# Fitting a nanobody to an Asp23/Gls24 family protein

How can a binder cover an oily patch of helix without stranding the charged side chains beside it? Nonpolar groups favor burial, whereas charges give up water reluctantly unless offered a partner. That is the problem posed by this site on an Asp23/Gls24 family envelope stress response protein from Eubacteriales.

Target sequence: MDVRNSIDGSLQISNEVVAKIAKLAALEIDGVADVSSGSMQSVRGLLSKASLQKPVTVDLSDGVAVVQVHVIAKYGSKIMPVCAKVQENVKQTIQNMTGITVSRVDVIVAGLEEPAADQHK

Starting nanobody: EVQLVESGGGLVQPGGSLRLSCTASGMIGFILEMGWYRQAPGNQRELAATISLSGKTKYADSVKGRFTISRDKNTVYLQMNSLKPEDTAVYYCHLVLLINPDDEEDYWGQGTQVTVSS

Modelled complex:
Amino acid sequence: MDVRNSIDGSLQISNEVVAKIAKLAALEIDGVADVSSGSMQSVRGLLSKASLQKPVTVDLSDGVAVVQVHVIAKYGSKIMPVCAKVQENVKQTIQNMTGITVSRVDVIVAGLEEPAADQHK
Amino acid sequence: EVQLVESGGGLVQPGGSLRLSCTASGMIGFILEMGWYRQAPGNQRELAATISLSGKTKYADSVKGRFTISRDKNTVYLQMNSLKPEDTAVYYCHLVLLINPDDEEDYWGQGTQVTVSS
């Protein structure tokens, strides 16, 4: 499929591609362990959190995108600076790559990576 | 039809400089990463430098402080300073494209020879 010359479905494909770009841009930030809707690490039975939600959503309306990214922060990171870097990097990356105006990037901290989690088997 | 046009290689004395460039064209999709890999005679192809979709750079330890990668839209540059005979290799431009959410493709240039000899 030719994304630059898409014939049909280009807006929907662009949203999914934009979401992938946002995910990759968020993962580049020191302090981000993963882009995920969260895990059941701290949620058991009491609140069936919608951890199955898409970790990145893009809402394109009137040529302006609103992006939401769920991140898992690394243990010991300073959450507010990390989130600010994610917001800026995702916005700038999408705008530079696609030319789409991004009005807002919401960063949701869906969880924290545990210190022992770095030993993935 | 993706095309990668490389330039800037050549013969240089130790301590000299070269600037490689690579322009990508005919792309369908979005550039996720551009970079340079090199292959010296008798060795496997190895990373020299990459620049990500956001402009974040990564360098092999052997070239840190001497090489600088940069990008201007669809053109990637490698400024190579303080060149050593050990930098002699074919340098390949590398491009990673996102064509759709589930489909990443990578492309290689034909390579440009860099020779550092006294």
């Amino acid at each position: 499929m030719d994304v630059r010359n898409s014939i049909d479905g280009s807006l929907q494909i662009s949203n999914e591609v934009v979401a992938k770009i946002a995910k990759l841009a968020a993962l580049e930030i020191d302090g981000v362990a993963d882009v995920s809707s969260g895990s059941m690490q701290s949620v058991r039975g009491l609140l069936s959190k919608a951890s199955l939600q898409k970790p990145v959503t893009v809402d394109l309306s009137d040529g302006v995108a609103v992006v939401q990214v769920h991140v898992i922060a690394k243990y010991g990171s300073k959450i507010m600076p990390v989130c600010a870097k994610v917001q800026e990097n995702v916005k700038q990356t999408i705008q530079n790559m696609t030319g789409i105006t991004v009005s807002r990037v919401d960063v949701i901290v869906a969880g924290l990576e545990e210190p022992a989690a770095d030993q993935h088997k | 039809e993706v095309q990668l046009v490389e330039s800037g290689g050549g013969l240089v004395q130790p301590g000299g400089s070269l600037r490689l460039s690579c322009t990508a064209s005919g792309m369908i999709g979005f550039i996720l990463e551009m970079g340079w890999y090199r292959q010296a005679p008798g060795n496997q192809r190895e990373l020299a430098a990459t620049i990500s979709l956001s402009g974040k750079t990564k360098y092999a330890d052997s070239v840190k402080g001497r090489f600088t990668i940069s990008r201007d839209k669809n053109t990637v540059y490698l400024q190579m300073n303080s060149l050593k005979p050990e930098d002699t290799a074919v340098y390949y431009c590398h491009l990673v494209l996102l064509i759709n959410p589930d489909d990443e493709e990578d492309y290689w240039g034909q390579g440009t020879q860099v020779t550092v000899s006294s």

All structures and effects here come from computation, and none from experiment. Numbering runs sequentially along each chain, without an antibody scheme.

In the starting model, the nanobody's binding loops (CDR1, CDR2 and CDR3) meet a helical surface bearing Val17, Ile21, Leu24 and Met97, alongside the charged Glu16, Lys20 and Glu28. Every substitution is in the binder, and each variant is compared with the parent sequence, the best design up to that point.

## p.Ser54Arg

Does the p.Ser54Arg variant retain, exceed or fall short of the parent sequence's predicted binding?

Result: It falls far short. Ser54 in CDR2 hydrogen-bonds to target Glu28 and rests against target Thr93. Arginine offers a complementary charge, yet no reliable pose emerges, perhaps because it is too long for the serine's place.

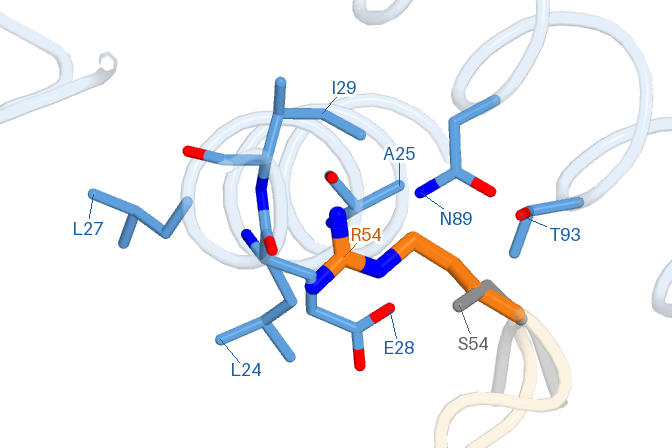
p.Ser54Arg overlaid on the parent pose near target Glu28 and Thr93, with the old side chain gray, the new one orange and target residues blue. Dashes in these pictures mark polar contacts in a single prediction; the discussion ignores those that don't recur across predictions.

## p.Leu98Gly

In your opinion, does p.Leu98Gly push predicted affinity up or down?

Result: Sharply down. Leu98 in CDR3 lies against target Lys20, whose hydrocarbon stem can serve as a nonpolar surface. Glycine removes that side chain and may loosen the loop, and the model finds no convincing placement.

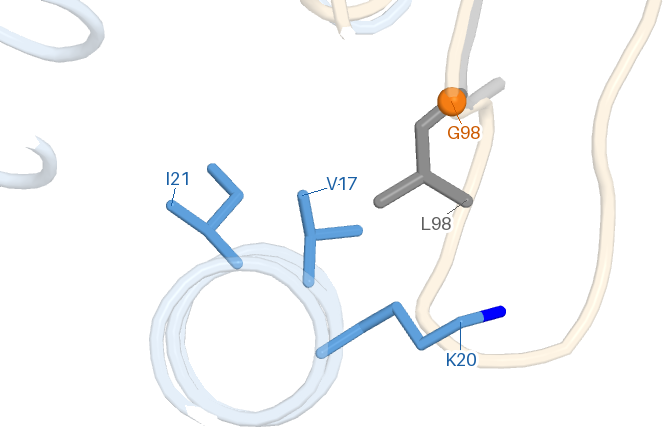
p.Leu98Gly overlaid on the parent pose near target Val17, Lys20 and Ile21.

## p.Ser54Leu

Does p.Ser54Leu disrupt the binder's modelled association with the target?

Result: Yes, it does, and the pose becomes uncertain. Leucine cannot replace serine's hydrogen bond to target Glu28. Together with the arginine variant, this suggests that the position needs a small polar group.

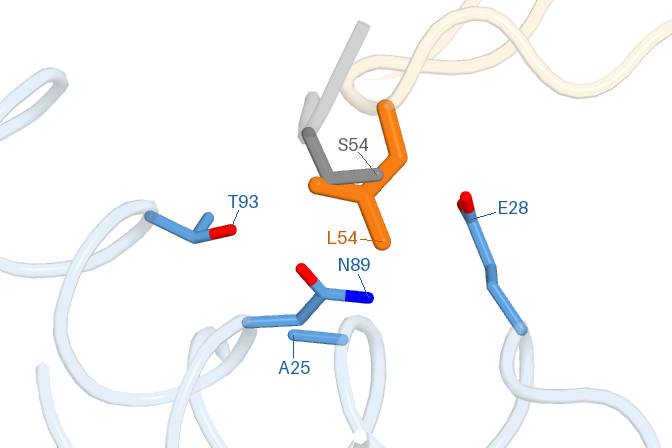
p.Ser54Leu near target Glu28 and Thr93.

## p.Phe30Lys + p.Ile31Met + p.Leu98Asp + p.Pro101Val

If this variant were made, would it be expected to lose grip on the target?

Result: Yes, its predicted grip loosens greatly. In CDR1, Phe30 covers target Val17, Met97 and Thr98, while Ile31 only grazes Met97. In CDR3, Leu98 meets target Lys20, and Pro101 meets target Glu16 and Val17. No dependable pose remains. Replacing nonpolar contacts with charges is plausibly costly, but no single substitution can be blamed.

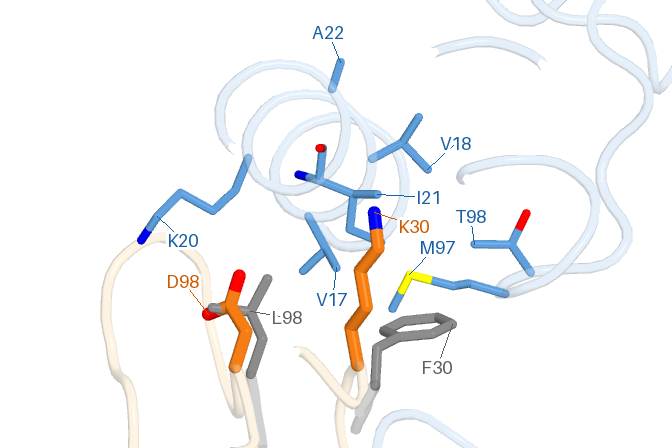
p.Phe30Lys and p.Leu98Asp overlaid on the parent pose near target Val17, Lys20 and Met97.

## p.Phe30Tyr

Is p.Phe30Tyr predicted to retain, exceed or fall short of the parent sequence's binding?

Result: It exceeds it, and becomes the parent sequence. Tyrosine covers the same target residues as phenylalanine: Val17, Met97 and Thr98. It keeps the aromatic ring and adds a hydroxyl, but its contacts do not explain the gain.

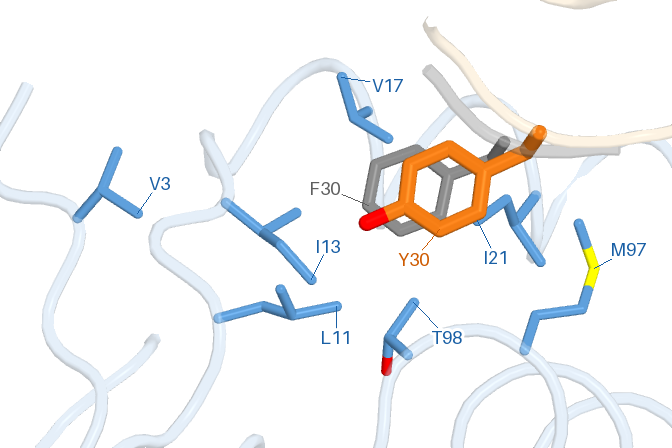
p.Phe30Tyr near target Val17, Met97 and Thr98.

## p.Ser52Glu

Which way do you think p.Ser52Glu moves the computed affinity?

Result: Steeply down. Ser52 in CDR2 hydrogen-bonds to target Glu28. Glutamate would bring a longer side chain and a like charge to that carboxylate, which may be why the binder has no settled pose.

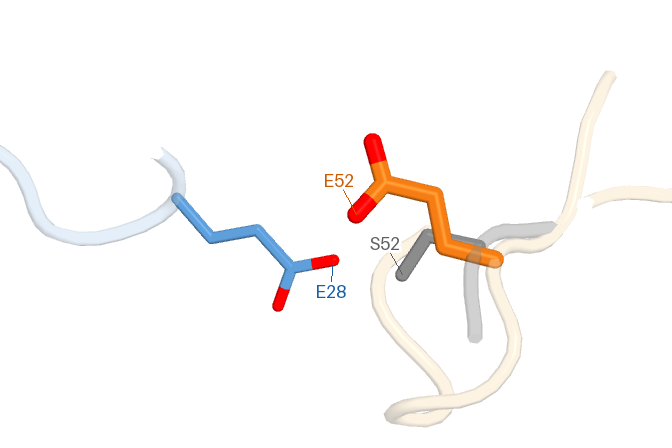
p.Ser52Glu overlaid on the parent pose near target Glu28.

## p.Tyr30Leu + p.Ser54Glu + p.Leu98Glu + p.Pro101Gln

Does this combination disrupt the predicted association?

Result: Yes, severely, leaving no trustworthy pose. The variant gives up the Tyr30 ring over target Val17 and Met97, the Ser54 hydroxyl at target Glu28, and Leu98 against target Lys20. It also replaces Pro101, whose backbone hydrogen-bonds to that lysine in the parent sequence. A new acid beside target Glu28 is suspect, though the effects cannot be separated.

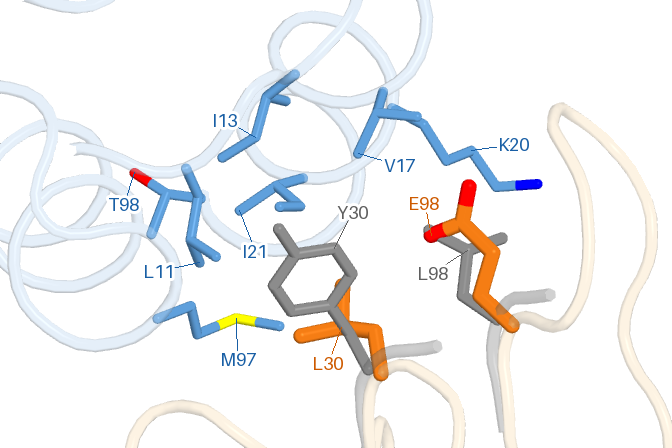
p.Tyr30Leu and p.Leu98Glu overlaid on the parent pose near target Val17, Lys20 and Met97.

## p.Leu32Ile + p.Leu53Gln + p.Leu98Pro + p.Glu104Val

Would this variant, if made, be expected to lose its grip?

Result: Yes, its modelled grip weakens drastically. Leu32 in CDR1 touches target Leu24, and Leu53 in CDR2 covers target Leu24, Thr93 and Met97. Leu98 and Glu104 in CDR3 engage target Lys20, the latter through a salt bridge. Altered nonpolar packing, a constrained backbone and the missing charge could each contribute to the lack of a credible pose.

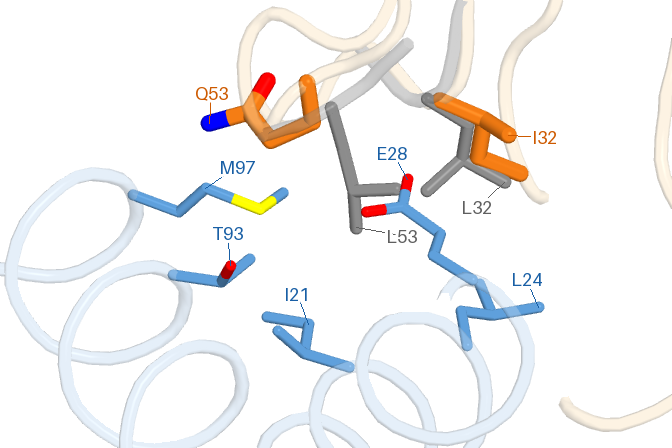
p.Leu53Gln and p.Leu32Ile overlaid on the parent pose near target Leu24, Thr93 and Met97.

## p.Glu104Lys

Does the p.Glu104Lys variant match, exceed or fall short of the parent sequence in predicted binding?

Result: It falls short by a wide margin. Reversing the charge removes the salt bridge to target Lys20 and would set positive groups face to face. The model cannot place the binder with confidence, consistent with a need for an acid here.

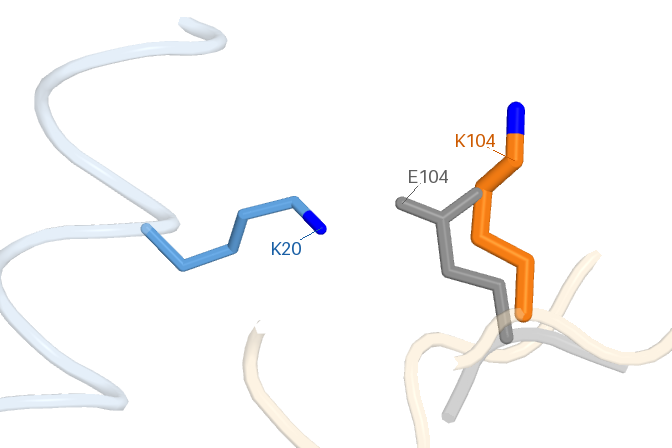
p.Glu104Lys overlaid on the parent pose near target Lys20.

## p.Tyr30Pro + p.Ser52Phe + p.Leu53Lys + p.Pro101Arg

Would you say these substitutions raise or lower the predicted affinity?

Result: They lower it greatly, and no clear pose survives. Tyr30 and Leu53 normally share target Met97, Ser52 bonds to target Glu28, and Pro101 sits by target Glu16 and Val17. The variant removes a ring and a hydrogen-bond donor and brings charge to nonpolar surface, any of which might be responsible.

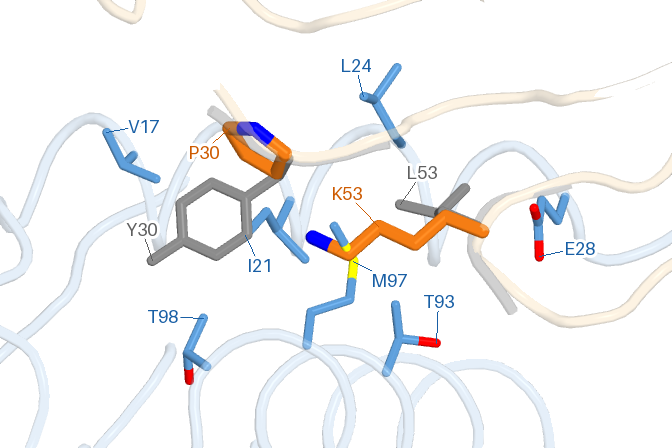
p.Leu53Lys and p.Tyr30Pro overlaid on the parent pose near target Val17, Leu24 and Met97.

## p.Ile28Asp + p.Pro101Ala

Does p.Ile28Asp + p.Pro101Ala disrupt association in the model?

Result: No, predicted association is promoted, and both substitutions enter the parent sequence. Neither isoleucine nor aspartate at binder position 28, in CDR1, makes a lasting target contact. Ala101 still touches target Glu16 but lacks proline's contact with target Val17 and backbone bond to target Lys20. The contacts do not account for the improvement, and neither substitution is tested alone.

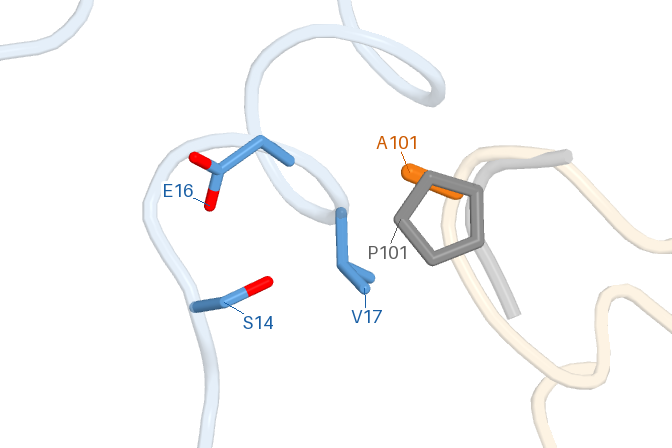
p.Pro101Ala near target Ser14, Glu16 and Val17.

## p.Ile99Val

If p.Ile99Val were made, would the binder be expected to lose grip?

Result: No, its predicted grip stays about the same, and the parent sequence keeps Ile99. Neither side chain at this CDR3 position engages the target consistently, so trimming a carbon probably matters little.

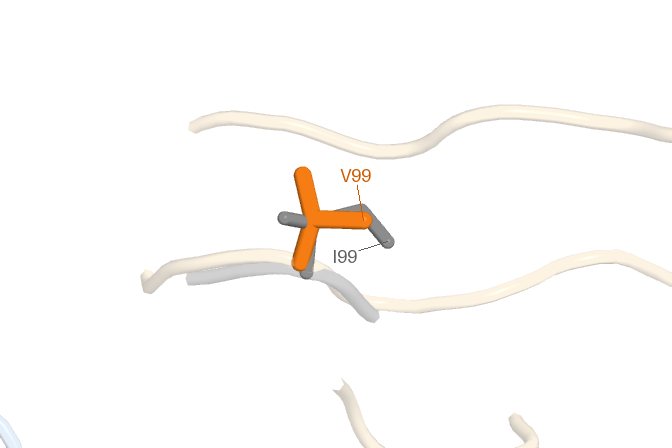
p.Ile99Val, with no target residue close enough to be drawn.

## p.Tyr30Ile + p.Ala101Pro

Does p.Tyr30Ile + p.Ala101Pro retain, exceed or fall short of the parent sequence's computed binding?

Result: It falls far short, without a reliable pose. Proline, replacing the alanine beside target Glu16, is tolerated in earlier parent sequences. Suspicion therefore leans toward isoleucine, which may cover target Val17, Met97 and Thr98 less well than a flat ring, although this variant does not isolate it.

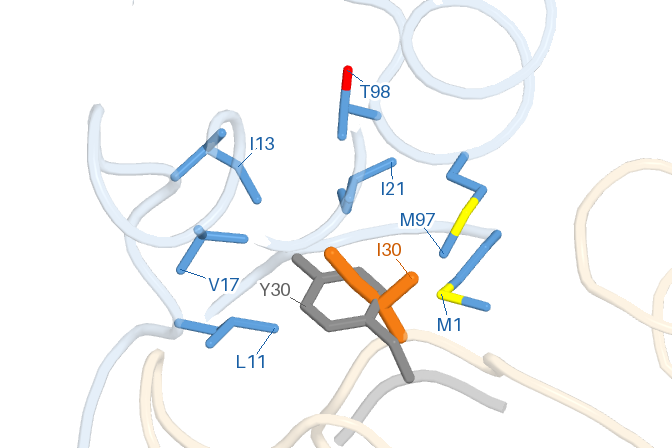
p.Tyr30Ile near target Val17, Met97 and Thr98.

## p.Gly29Tyr + p.Thr57Leu + p.Ile99Val + p.Asn100Ser

What is your view: does this set push predicted affinity up or down?

Result: Up, and the whole set joins the parent sequence. Where Gly29 in CDR1 has no persistent contact, Tyr29 lies along the target loop at Gly9, Ser10 and Leu11. Binder Asp28 now touches target Ser10 and forms backbone-to-backbone hydrogen bonds with target Gly9 and Leu11.

Val99 and Ser100 only brush target Leu11, whereas Asn100 brushes target Val17 in the previous model. Position 57 in CDR2 has no regular contact either way. Extending the interface onto the loop plausibly explains the gain, but Tyr29 cannot be given sole credit.

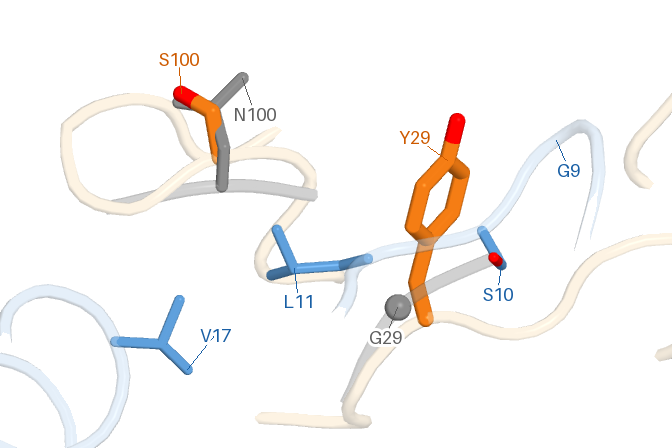
p.Gly29Tyr and p.Asn100Ser near target Gly9, Ser10, Leu11 and Val17.

## p.Tyr30Ala + p.Leu32Phe

Is p.Tyr30Ala + p.Leu32Phe predicted to disrupt association?

Result: Yes, profoundly. Tyr30 now reaches target Leu11 and Ile13 as well as Val17, Met97 and Thr98, and alanine is too small to span them. Phenylalanine may also crowd target Leu24, where Leu32 rests. Either could explain why the pose is unresolved.

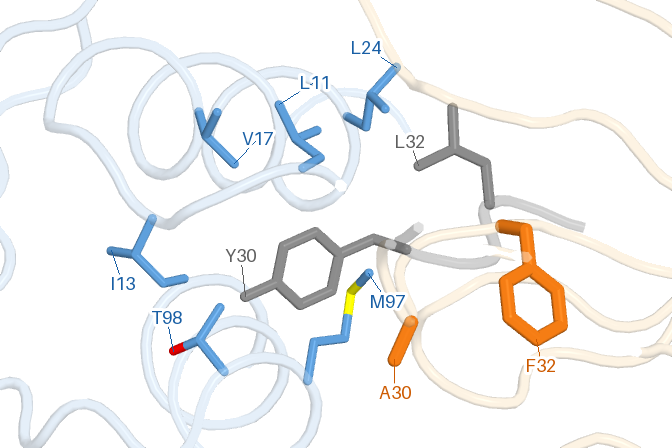
p.Tyr30Ala and p.Leu32Phe overlaid on the parent pose near target Val17, Leu24 and Met97.

## p.Asp28His + p.Tyr30Trp

Would p.Asp28His + p.Tyr30Trp, if made, be expected to lose grip?

Result: Yes, its predicted grip loosens. Trp30 keeps target Ile13, Val17, Met97 and Thr98 but misses Leu11. His28 lacks aspartate's contacts with target Arg4 and Ser10 and its backbone bonds to the loop. Binder Tyr29 also loses target Gly9 and Ser10, and binder Leu98 loses target Leu11. The larger ring, the missing acid or both may unsettle the fit against the loop.

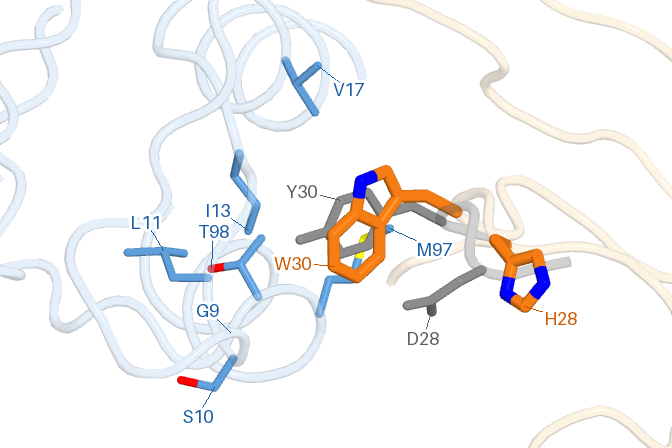
p.Tyr30Trp and p.Asp28His near target Gly9, Ser10, Leu11 and Met97.

## p.Lys56Ser

Does the p.Lys56Ser variant retain, exceed or fall short of the parent sequence's predicted binding?

Result: It falls short. Lys56 in CDR2 lies against target Glu28 and hydrogen-bonds to its backbone, whereas serine hardly reaches it. Binder Asp28 also loses its backbone bonds to the target loop, and Tyr29 its contact with target Gly9. The long lysine may therefore help position the whole binder.

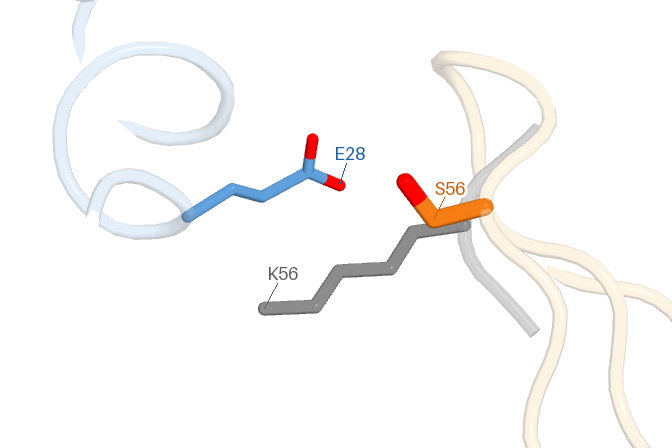
p.Lys56Ser near target Glu28.

## p.Asp28Asn + p.Tyr30Ser + p.Ser52Val + p.Leu98Phe

In your judgment, do these substitutions send modelled affinity up or down?

Result: Far down, with no convincing pose. Asn28 removes a charge near target Arg4, Ser30 removes the ring over target Val17 and Met97, and Val52 cannot donate serine's hydrogen bond to target Glu28. Phe98 adds bulk where leucine meets target Leu11 and Lys20. Their separate costs are unknown.

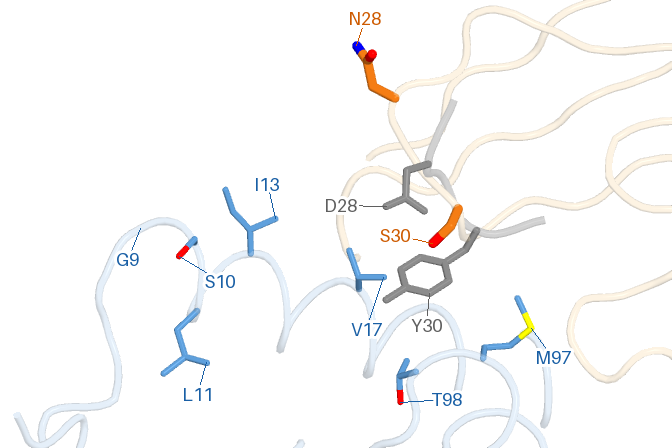
p.Tyr30Ser and p.Asp28Asn overlaid on the parent pose near target Ser10, Leu11, Val17 and Met97.

## p.Leu32Phe + p.Leu98Phe

Does p.Leu32Phe + p.Leu98Phe disrupt the computed association?

Result: Yes, heavily, and the binder's placement becomes uncertain. Leu32 fits against target Leu24, and Leu98 against target Leu11 and Lys20. Both replacements remain nonpolar, so size or shape is the likely difficulty, though it may lie at either position.

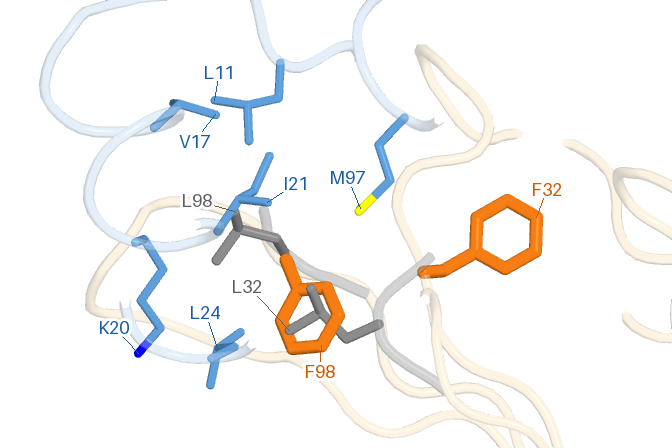
p.Leu98Phe and p.Leu32Phe overlaid on the parent pose near target Leu11, Lys20 and Leu24.

## What this target wants from a binder

The best design overall carries p.Ile28Asp + p.Gly29Tyr + p.Phe30Tyr + p.Thr57Leu + p.Ile99Val + p.Asn100Ser + p.Pro101Ala. It is predicted to bind far better than the starting nanobody, with moderate confidence in the modelled interface.

Final sequence: EVQLVESGGGLVQPGGSLRLSCTASGMDYYILEMGWYRQAPGNQRELAATISLSGKLKYADSVKGRFTISRDKNTVYLQMNSLKPEDTAVYYCHLVLLVSADDEEDYWGQGTQVTVSS

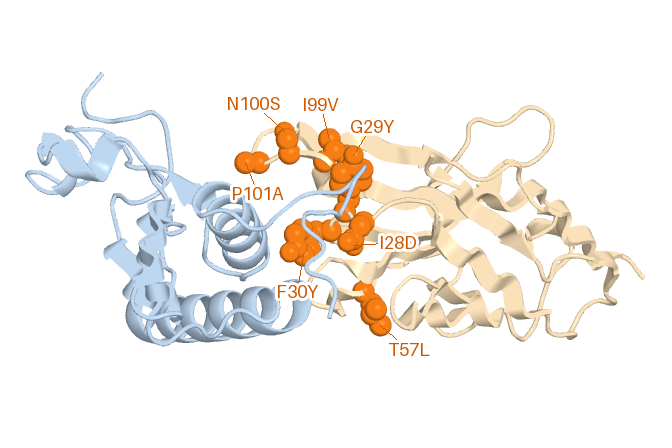
The final complex, with the target pale blue, the binder pale orange and side chains that differ from the start as orange spheres.

The predictions favor an aromatic ring at binder position 30, with tyrosine preferred to phenylalanine, over target Val17, Met97 and Thr98. They also favor extending CDR1 along the target loop from Gly9 to Leu11, as Asp28 and Tyr29 do. Binder leucines 32, 53 and 98 supply the surrounding nonpolar contacts, though only position 98 is tested alone.

Each of the target's main charges has its own partners in the model. Target Glu28 is best served by small hydroxyls at binder positions 52 and 54 and a long lysine at 56. Target Lys20 calls for an acid at binder position 104, with Leu98 alongside.

The predictions disfavor like charges facing target Glu28 or Lys20, bulky replacements for the CDR2 serines, and stripping the side chain from binder position 98. On the weaker evidence of combined substitutions, they also argue against losing the ring at position 30 or enlarging leucines 32 and 98 to phenylalanine.